# A minibinder against a Planctomycetota lipid A biosynthesis lauroyl acyltransferase

The surface covered by this binder was a short helical stretch and its neighbouring loops on lipid A biosynthesis lauroyl acyltransferase from Planctomycetota. It offered an arginine and an asparagine beside a run of small hydrophobic residues, with phenylalanines and glycines along the flank. A 64-residue minibinder lay across it using its first and third helices. All structures and effects described here came from computation, with no experimental measurement behind them.

Target sequence: MDAKRIRYRMEYAFFCAILFILRSLPVSTSVRLGNFVAWCVHSVVPRRMTRYEVAAGNIRTAFGEDLPEDQVDKIILGMWQHLAKMVIEVVQMERRVRLYNCGDVMRFSGRNQGVAAAVSGRPILFLGGHFGNWEVSVNTFGDFGFPMGVVARDLDNPWLHQWFKRFRESTGSWIISKSGATTELVAAMEAGRNATLLGDQDAGRRGVFVDFFGKPASTFKSIALLALQHDAIIVVGGAWRLPHEEQYGSRWVQFDLTTEAVIDSRDFQTADAVPEMTQAYTCAIEAMIRRAPEQYFWVHRRWKTPVNAKRRKRVAA

Starting binder sequence: DKEKLLDKAYFAILIVYQYYKQKGKIDEELKEDAKSILKFVKEIKDPELYKIFKKYILDKFLKE

In the starting model, binder Glu3 and Asp7 formed salt bridges with target Arg111. Further along helix 1, Tyr10, Phe11, Leu14, Tyr17 and Gln18 covered the target helix and adjoining loops, while helix 3 laid Glu48, Ile52 and Tyr56 along the target from Asn112 to Ser120. Each mutant was built on the best design so far, the incumbent, and compared with it.

## 1. Leu6 to Ala and Tyr10 to Phe

The first mutant combined Leu6 to Ala with Tyr10 to Phe, and the pair was predicted to impair binding. In helix 1, Leu6 had only grazed target Arg111, whereas Tyr10 had rested against Arg111, Asn112 and Val115.

The mutant could not be placed reliably on the target, so there were no new contacts to compare. It lacked both some aliphatic bulk and a hydroxyl, and this result could not divide the blame. The starting design remained the incumbent.

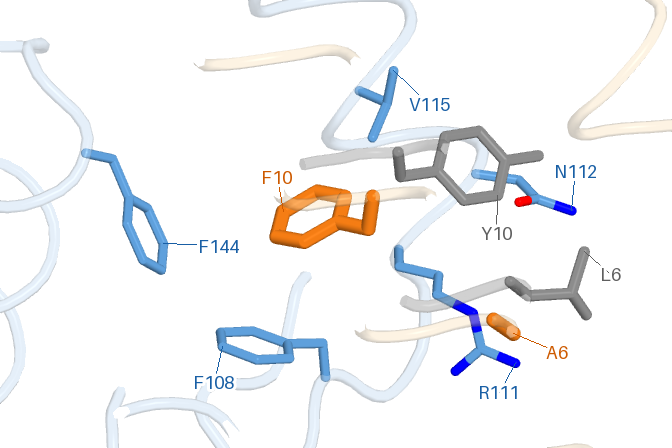
Leu6 to Ala and Tyr10 to Phe near target Arg111, Asn112 and Val115, with old side chains in gray, new ones in orange and target residues in blue. In every panel, a dashed line is a polar contact in that particular model; the text goes by what most predictions agree on, which may be fewer bonds.

## 2. Tyr19 to Lys

Tyr19 to Lys on the binder sent predicted binding sharply up against the incumbent. Neither side chain at this helix 1 position kept a consistent contact with the target. The differences appeared elsewhere: binder Asp7 and Tyr10 both settled against target Phe108, and Asp7 also hydrogen-bonded to its backbone.

Lysine suits an exposed helical position and may have helped the helix seat itself, but no direct contact explained the gain. Lys19 was carried forward.

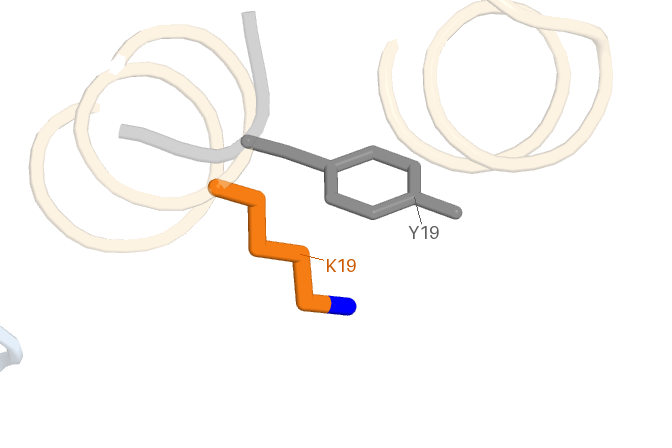
Tyr19 to Lys, with no target residue near enough to be drawn.

## 3. Lys4 to Asn and Gln18 to Met

When it came to Lys4 to Asn with Gln18 to Met, modelled binding got worse. In the incumbent, binder Lys4 formed a salt bridge with target Asp104, while the shorter, neutral Asn4 merely brushed Gly103 and Tyr248. Further along helix 1, Met18 still lay against target Gly145 and Phe146 but lacked glutamine's hydrogen bond to the Gly145 backbone.

Two polar interactions disappeared together, and either could have mattered. Neither mutation was kept.

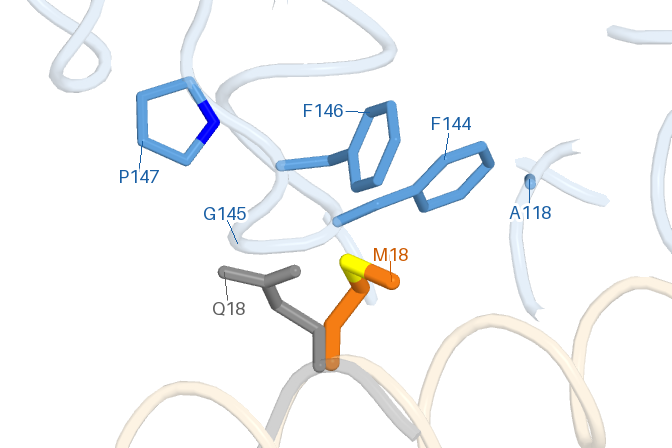
Gln18 to Met beside target Phe144, Gly145 and Phe146.

## 4. Ile52 to Leu

The mutation modelled here was Ile52 to Leu, and it appeared to enhance binding. From helix 3, isoleucine had touched target Asn112 and Ala116. Leucine kept both and also reached Val115, plausibly because it branches further from the backbone.

The rest of the binder adjusted too. Asp7 met target Arg107, Phe11 met Met106, and Tyr17 gained a hydrogen bond to the Val119 backbone, while binder Ile13 and Glu48 stopped packing against Val115 and Asn112, respectively. Leu52 joined the incumbent.

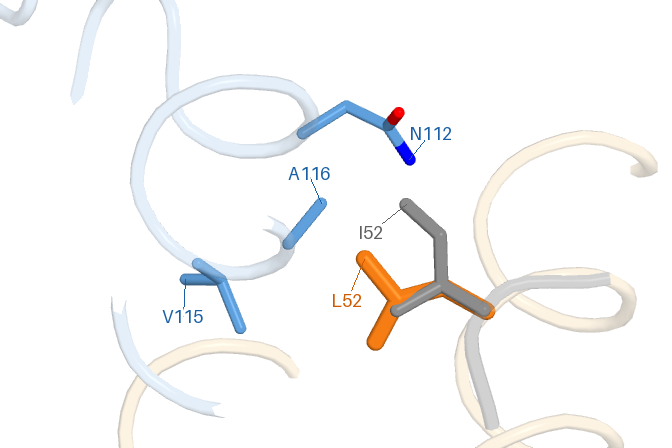
Ile52 to Leu against target Asn112, Val115 and Ala116.

## 5. Leu6 to Ile

Leu6 to Ile left predicted binding about flat against the incumbent. Both isomers leaned on target Arg111, whose aliphatic stem can accept either. Binder Glu48 and Tyr56 picked up contacts with target Asn112 and Ala116, while those with target Arg107 and Met106 lapsed, perhaps an even trade. The incumbent kept Leu6.

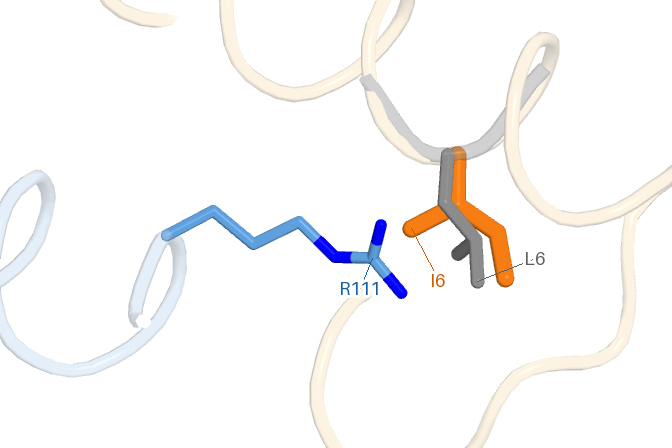
Leu6 to Ile next to target Arg111.

## 6. Glu3 to Gln

With Glu3 to Gln, computed binding got worse. Near the start of helix 1, glutamate had formed a salt bridge with target Arg111, and glutamine replaced it with a neutral hydrogen bond. Binder Phe11 also traded target Met106 for Cys102, and Asp7 left Arg107.

The two side chains are nearly the same size, so the missing charge was the likeliest cause. Glu3 stayed.

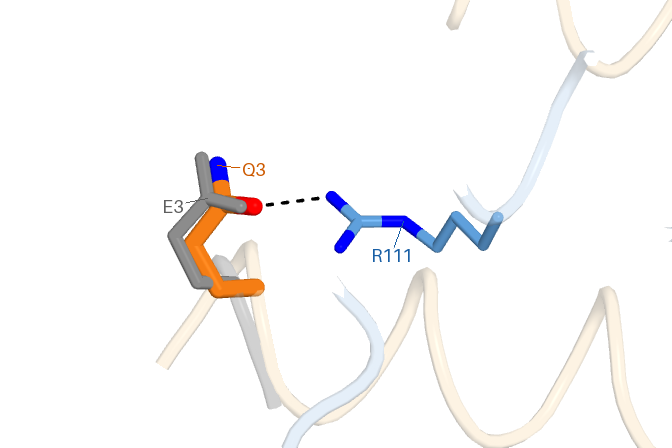
Glu3 to Gln facing target Arg111.

## 7. Leu6 to Ile and Asp7 to Asn

This mutant paired Leu6 to Ile with Asp7 to Asn and was predicted to enhance binding. Ile6 rested on target Arg111 as leucine had. Asp7 had touched target Arg107 and Phe108, bonded to the Phe108 backbone and formed a salt bridge with Arg111. Asn7 kept the Phe108 packing and hydrogen-bonded to Arg111.

Elsewhere, binder Phe11 moved from target Met106 to Cys102, and Glu48 and Tyr56 closed onto Asn112 and Ala116. Tyr10 lost its contact with target Phe108, and Tyr17 its bond to Val119.

Since Ile6 alone had changed little, the gain seemed to require Asn7, possibly in concert with Ile6. With Glu3 already pairing with the arginine, a second acid may have been dispensable, although the contacts did not settle this. Both mutations were carried forward.

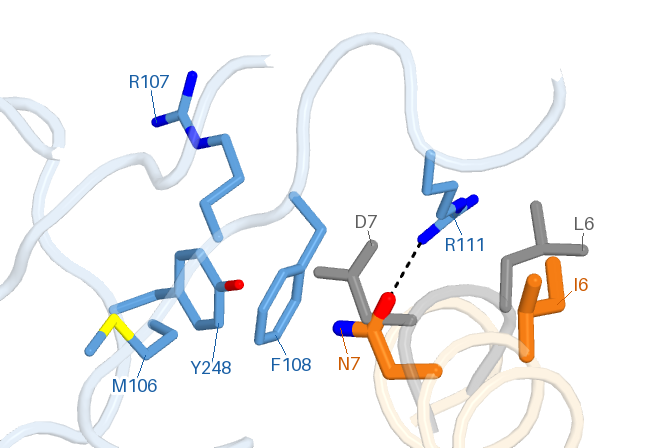
Leu6 to Ile and Asp7 to Asn near target Arg107, Phe108 and Arg111.

## 8. Tyr10 to Asp

Tyr10 to Asp drove predicted binding far below the incumbent's. The tyrosine had spanned target Arg111, Asn112 and Val115 and hydrogen-bonded to Asn112. With aspartate, no dependable bound arrangement emerged.

An acid near an arginine can look attractive, but this one probably gave up the ring's broad coverage and put a charge beside a valine. Tyr10 was retained.

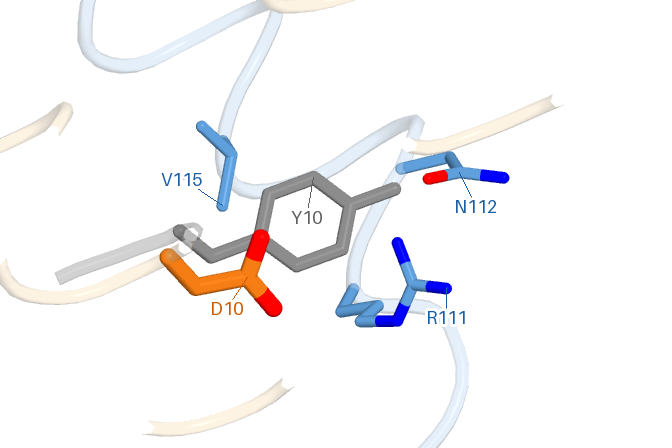
Tyr10 to Asp by target Arg111, Asn112 and Val115.

## 9. Gln18 to Phe

As for Gln18 to Phe, modelled binding weakened. The ring touched target Phe146 but lost both the packing and the backbone hydrogen bond at Gly145. Meanwhile, binder Tyr10 replaced Asn7 against target Phe108.

Glycine leaves a loop's backbone accessible, and a flexible amide appeared to use that better than a bulky ring. The incumbent stood.

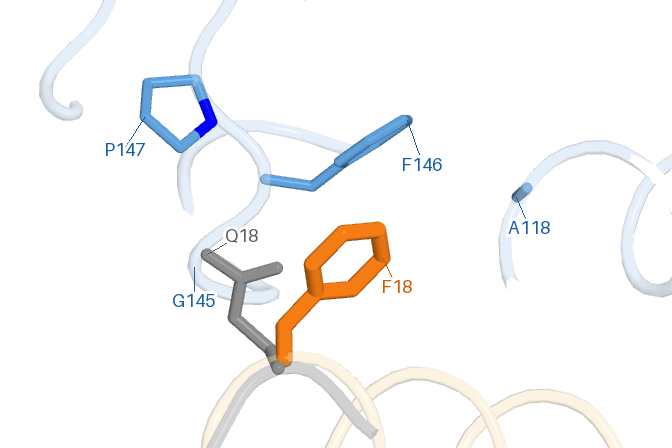
Gln18 to Phe beside target Gly145, Phe146 and Pro147.

## 10. Ile6 to Tyr

Next modelled was Ile6 to Tyr, which appeared to impair binding severely. Tyrosine still lay against target Arg111, and the only packing lost was between binder Glu48 and target Asn112.

That hardly accounted for so large a drop. One possibility was that the ring disturbed an arginine also engaged by binder Glu3, Asn7 and Tyr10. Ile6 stayed.

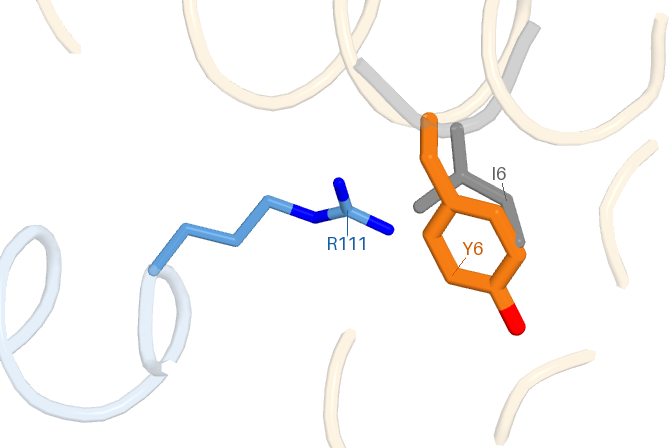
Ile6 to Tyr alongside target Arg111.

## 11. Gln18 to Tyr and Glu48 to Gln

Gln18 to Tyr together with Glu48 to Gln took predicted binding steeply down. Like phenylalanine, Tyr18 kept target Phe146 and gave up Gly145. In helix 3, Gln48 still touched target Asn112 but lost the backbone hydrogen bond, while binder Tyr10 gained contact with target Phe108.

The result fitted the idea that rings were unwelcome at position 18, though the share due to Gln48 could not be separated. Both were discarded.

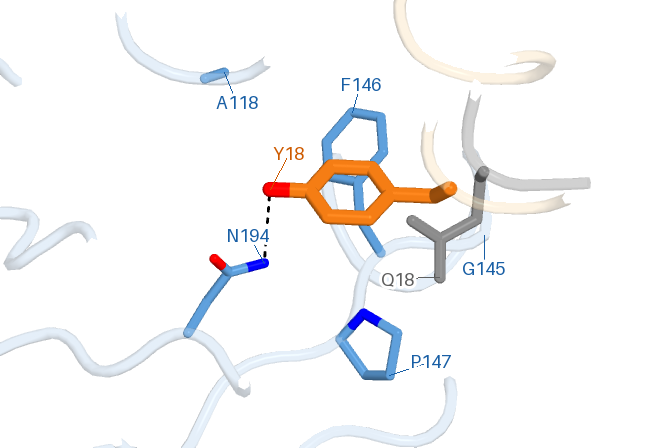
Gln18 to Tyr near target Gly145, Phe146 and Asn194.

## 12. Ile6 to Val and Asn7 to Asp

When it came to Ile6 to Val with Asn7 to Asp, computed binding got worse. Valine maintained contact with target Arg111, and aspartate recovered its salt bridge there and its bond to the Phe108 backbone. Binder Tyr17 regained its bond to target Val119, while Glu48 lost its packing against Asn112.

Extra polar contacts thus did not guarantee a better prediction. The outcome agreed with a preference for Asn7, but the smaller valine may also have contributed. The incumbent was unchanged.

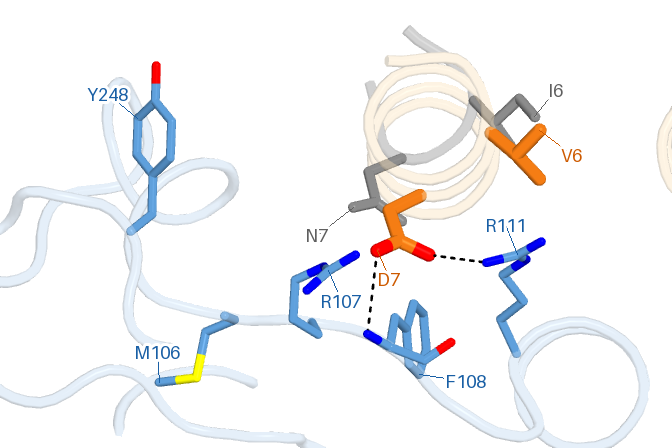
Ile6 to Val and Asn7 to Asp near target Arg107, Phe108 and Arg111.

## 13. Tyr10 to Phe

Here Tyr10 to Phe was modelled alone, and it appeared to impair binding greatly. The ring still covered target Arg111, Asn112 and Val115, but its hydrogen bond to Asn112 was gone, as was binder Glu48's packing on that residue.

Only a hydroxyl had been removed, which pointed to that group as an anchor and suggested that its loss had also hurt the first mutant. Tyr10 stayed.

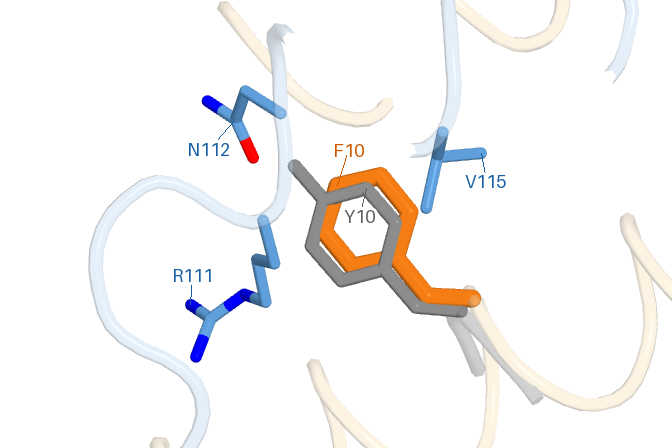
Tyr10 to Phe over target Arg111, Asn112 and Val115.

## 14. Phe11 to Gln and Leu14 to Ile

Phe11 to Gln plus Leu14 to Ile, in the middle of helix 1, put predicted binding far below the incumbent's. Phe11 had nestled among target Cys102, Phe108 and Phe144, of which glutamine reached only Phe144. Ile14 kept target Val115 but exchanged Phe146 for Phe144. Binder Gln18 and Glu48 also lost packing against Gly145 and Asn112.

A polar amide in a hydrophobic cluster was the natural suspect, but neither mutation was tried alone. Neither was kept.

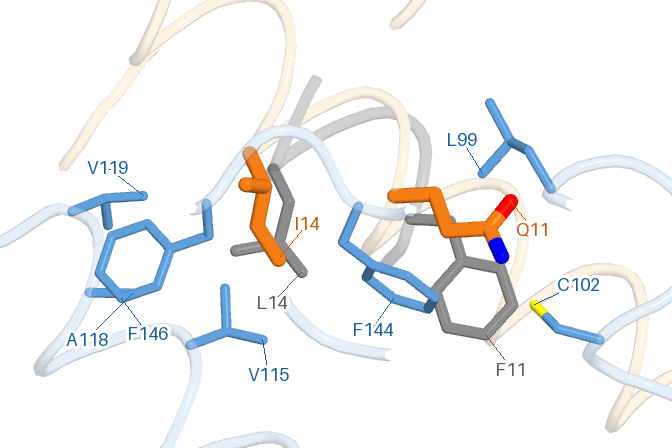
Phe11 to Gln and Leu14 to Ile among target Cys102, Val115, Phe144 and Phe146.

## 15. Tyr17 to Ile

With Tyr17 to Ile, modelled binding got much worse. Late in helix 1, tyrosine had lain on target Val119 and hydrogen-bonded to the Gly121 backbone. Isoleucine preserved only the hydrophobic contact, and binder Glu48 and Tyr56 lost their packing against target Asn112 and Ala116.

The tyrosine's reach and polar tip probably helped secure this end of the interface. It was retained.

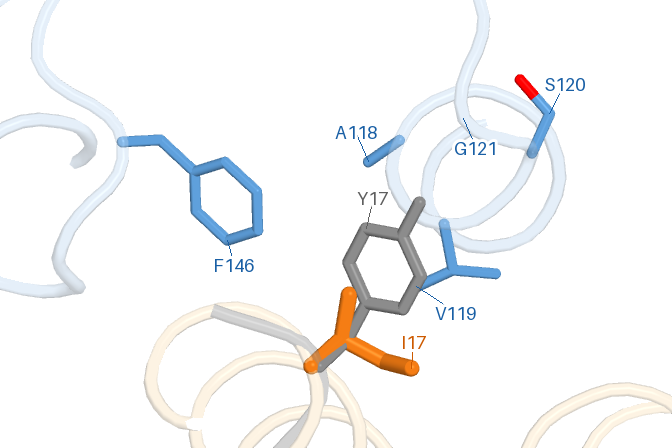
Tyr17 to Ile beside target Val119, Ser120 and Gly121.

## 16. Glu48 to Asp and Leu49 to Phe

This mutant carried Glu48 to Asp and Leu49 to Phe in helix 3 and was predicted to impair binding. Asp48 held the backbone hydrogen bond with target Asn112 but, being shorter, no longer packed against it. Position 49 only skimmed Asn112 with either side chain.

The cost could have come from the lost packing or from fitting a larger ring into the binder. Neither mutation was adopted.

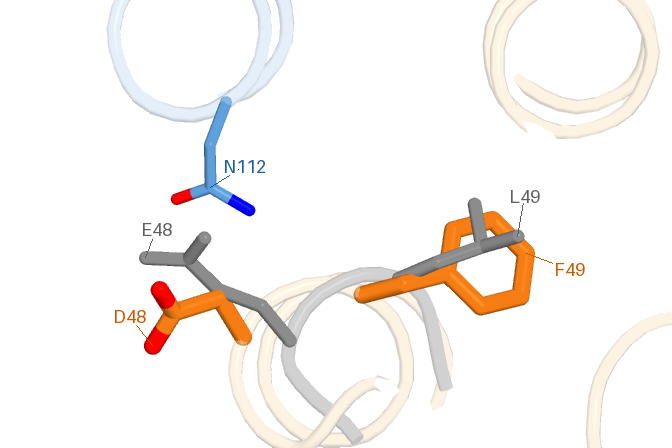
Glu48 to Asp and Leu49 to Phe near target Asn112.

## The resulting design and what the target wants

The best design overall was mutant 7, carrying Leu6 to Ile, Asp7 to Asn, Tyr19 to Lys and Ile52 to Leu. Its interface was modelled with confidence, and its predicted binding was far better than that of the start.

Final binder sequence: DKEKLINKAYFAILIVYQKYKQKGKIDEELKEDAKSILKFVKEIKDPELYKLFKKYILDKFLKE

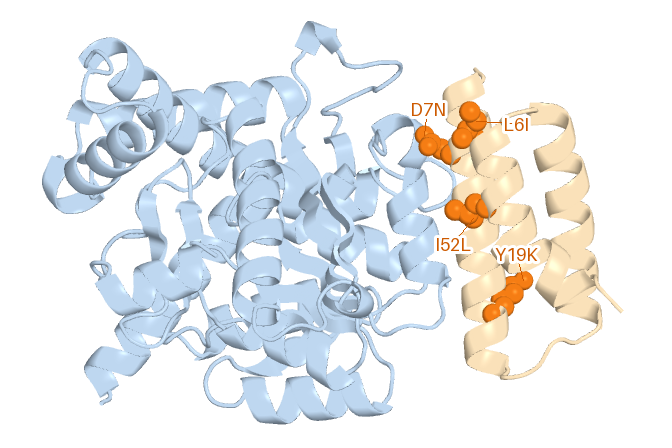
The whole final complex, with the target in pale blue, the binder in pale orange and the side chains that differ from the start as orange spheres.

The predictions favored a first helix that combined packing with well-placed hydrogen bonds: Tyr10 to target Asn112, Tyr17 to the Gly121 backbone and Gln18 to the Gly145 backbone. Between them, they favored keeping hydrophobic Phe11 and Leu14 against the target's phenylalanines and Val115.

Around target Arg111, the preferred binder combination was an acid at position 3, a medium aliphatic residue at 6 and a neutral amide at 7. Leucine suited position 52, and lysine suited position 19 despite having no lasting target contact. Binder Lys4 and Glu48 also looked worth keeping, though each was changed only alongside another residue.

The models disfavored neutralizing Glu3, placing aromatic rings at positions 6 or 18, and replacing Tyr10 or Tyr17 with side chains that kept the packing but lost the hydrogen bond.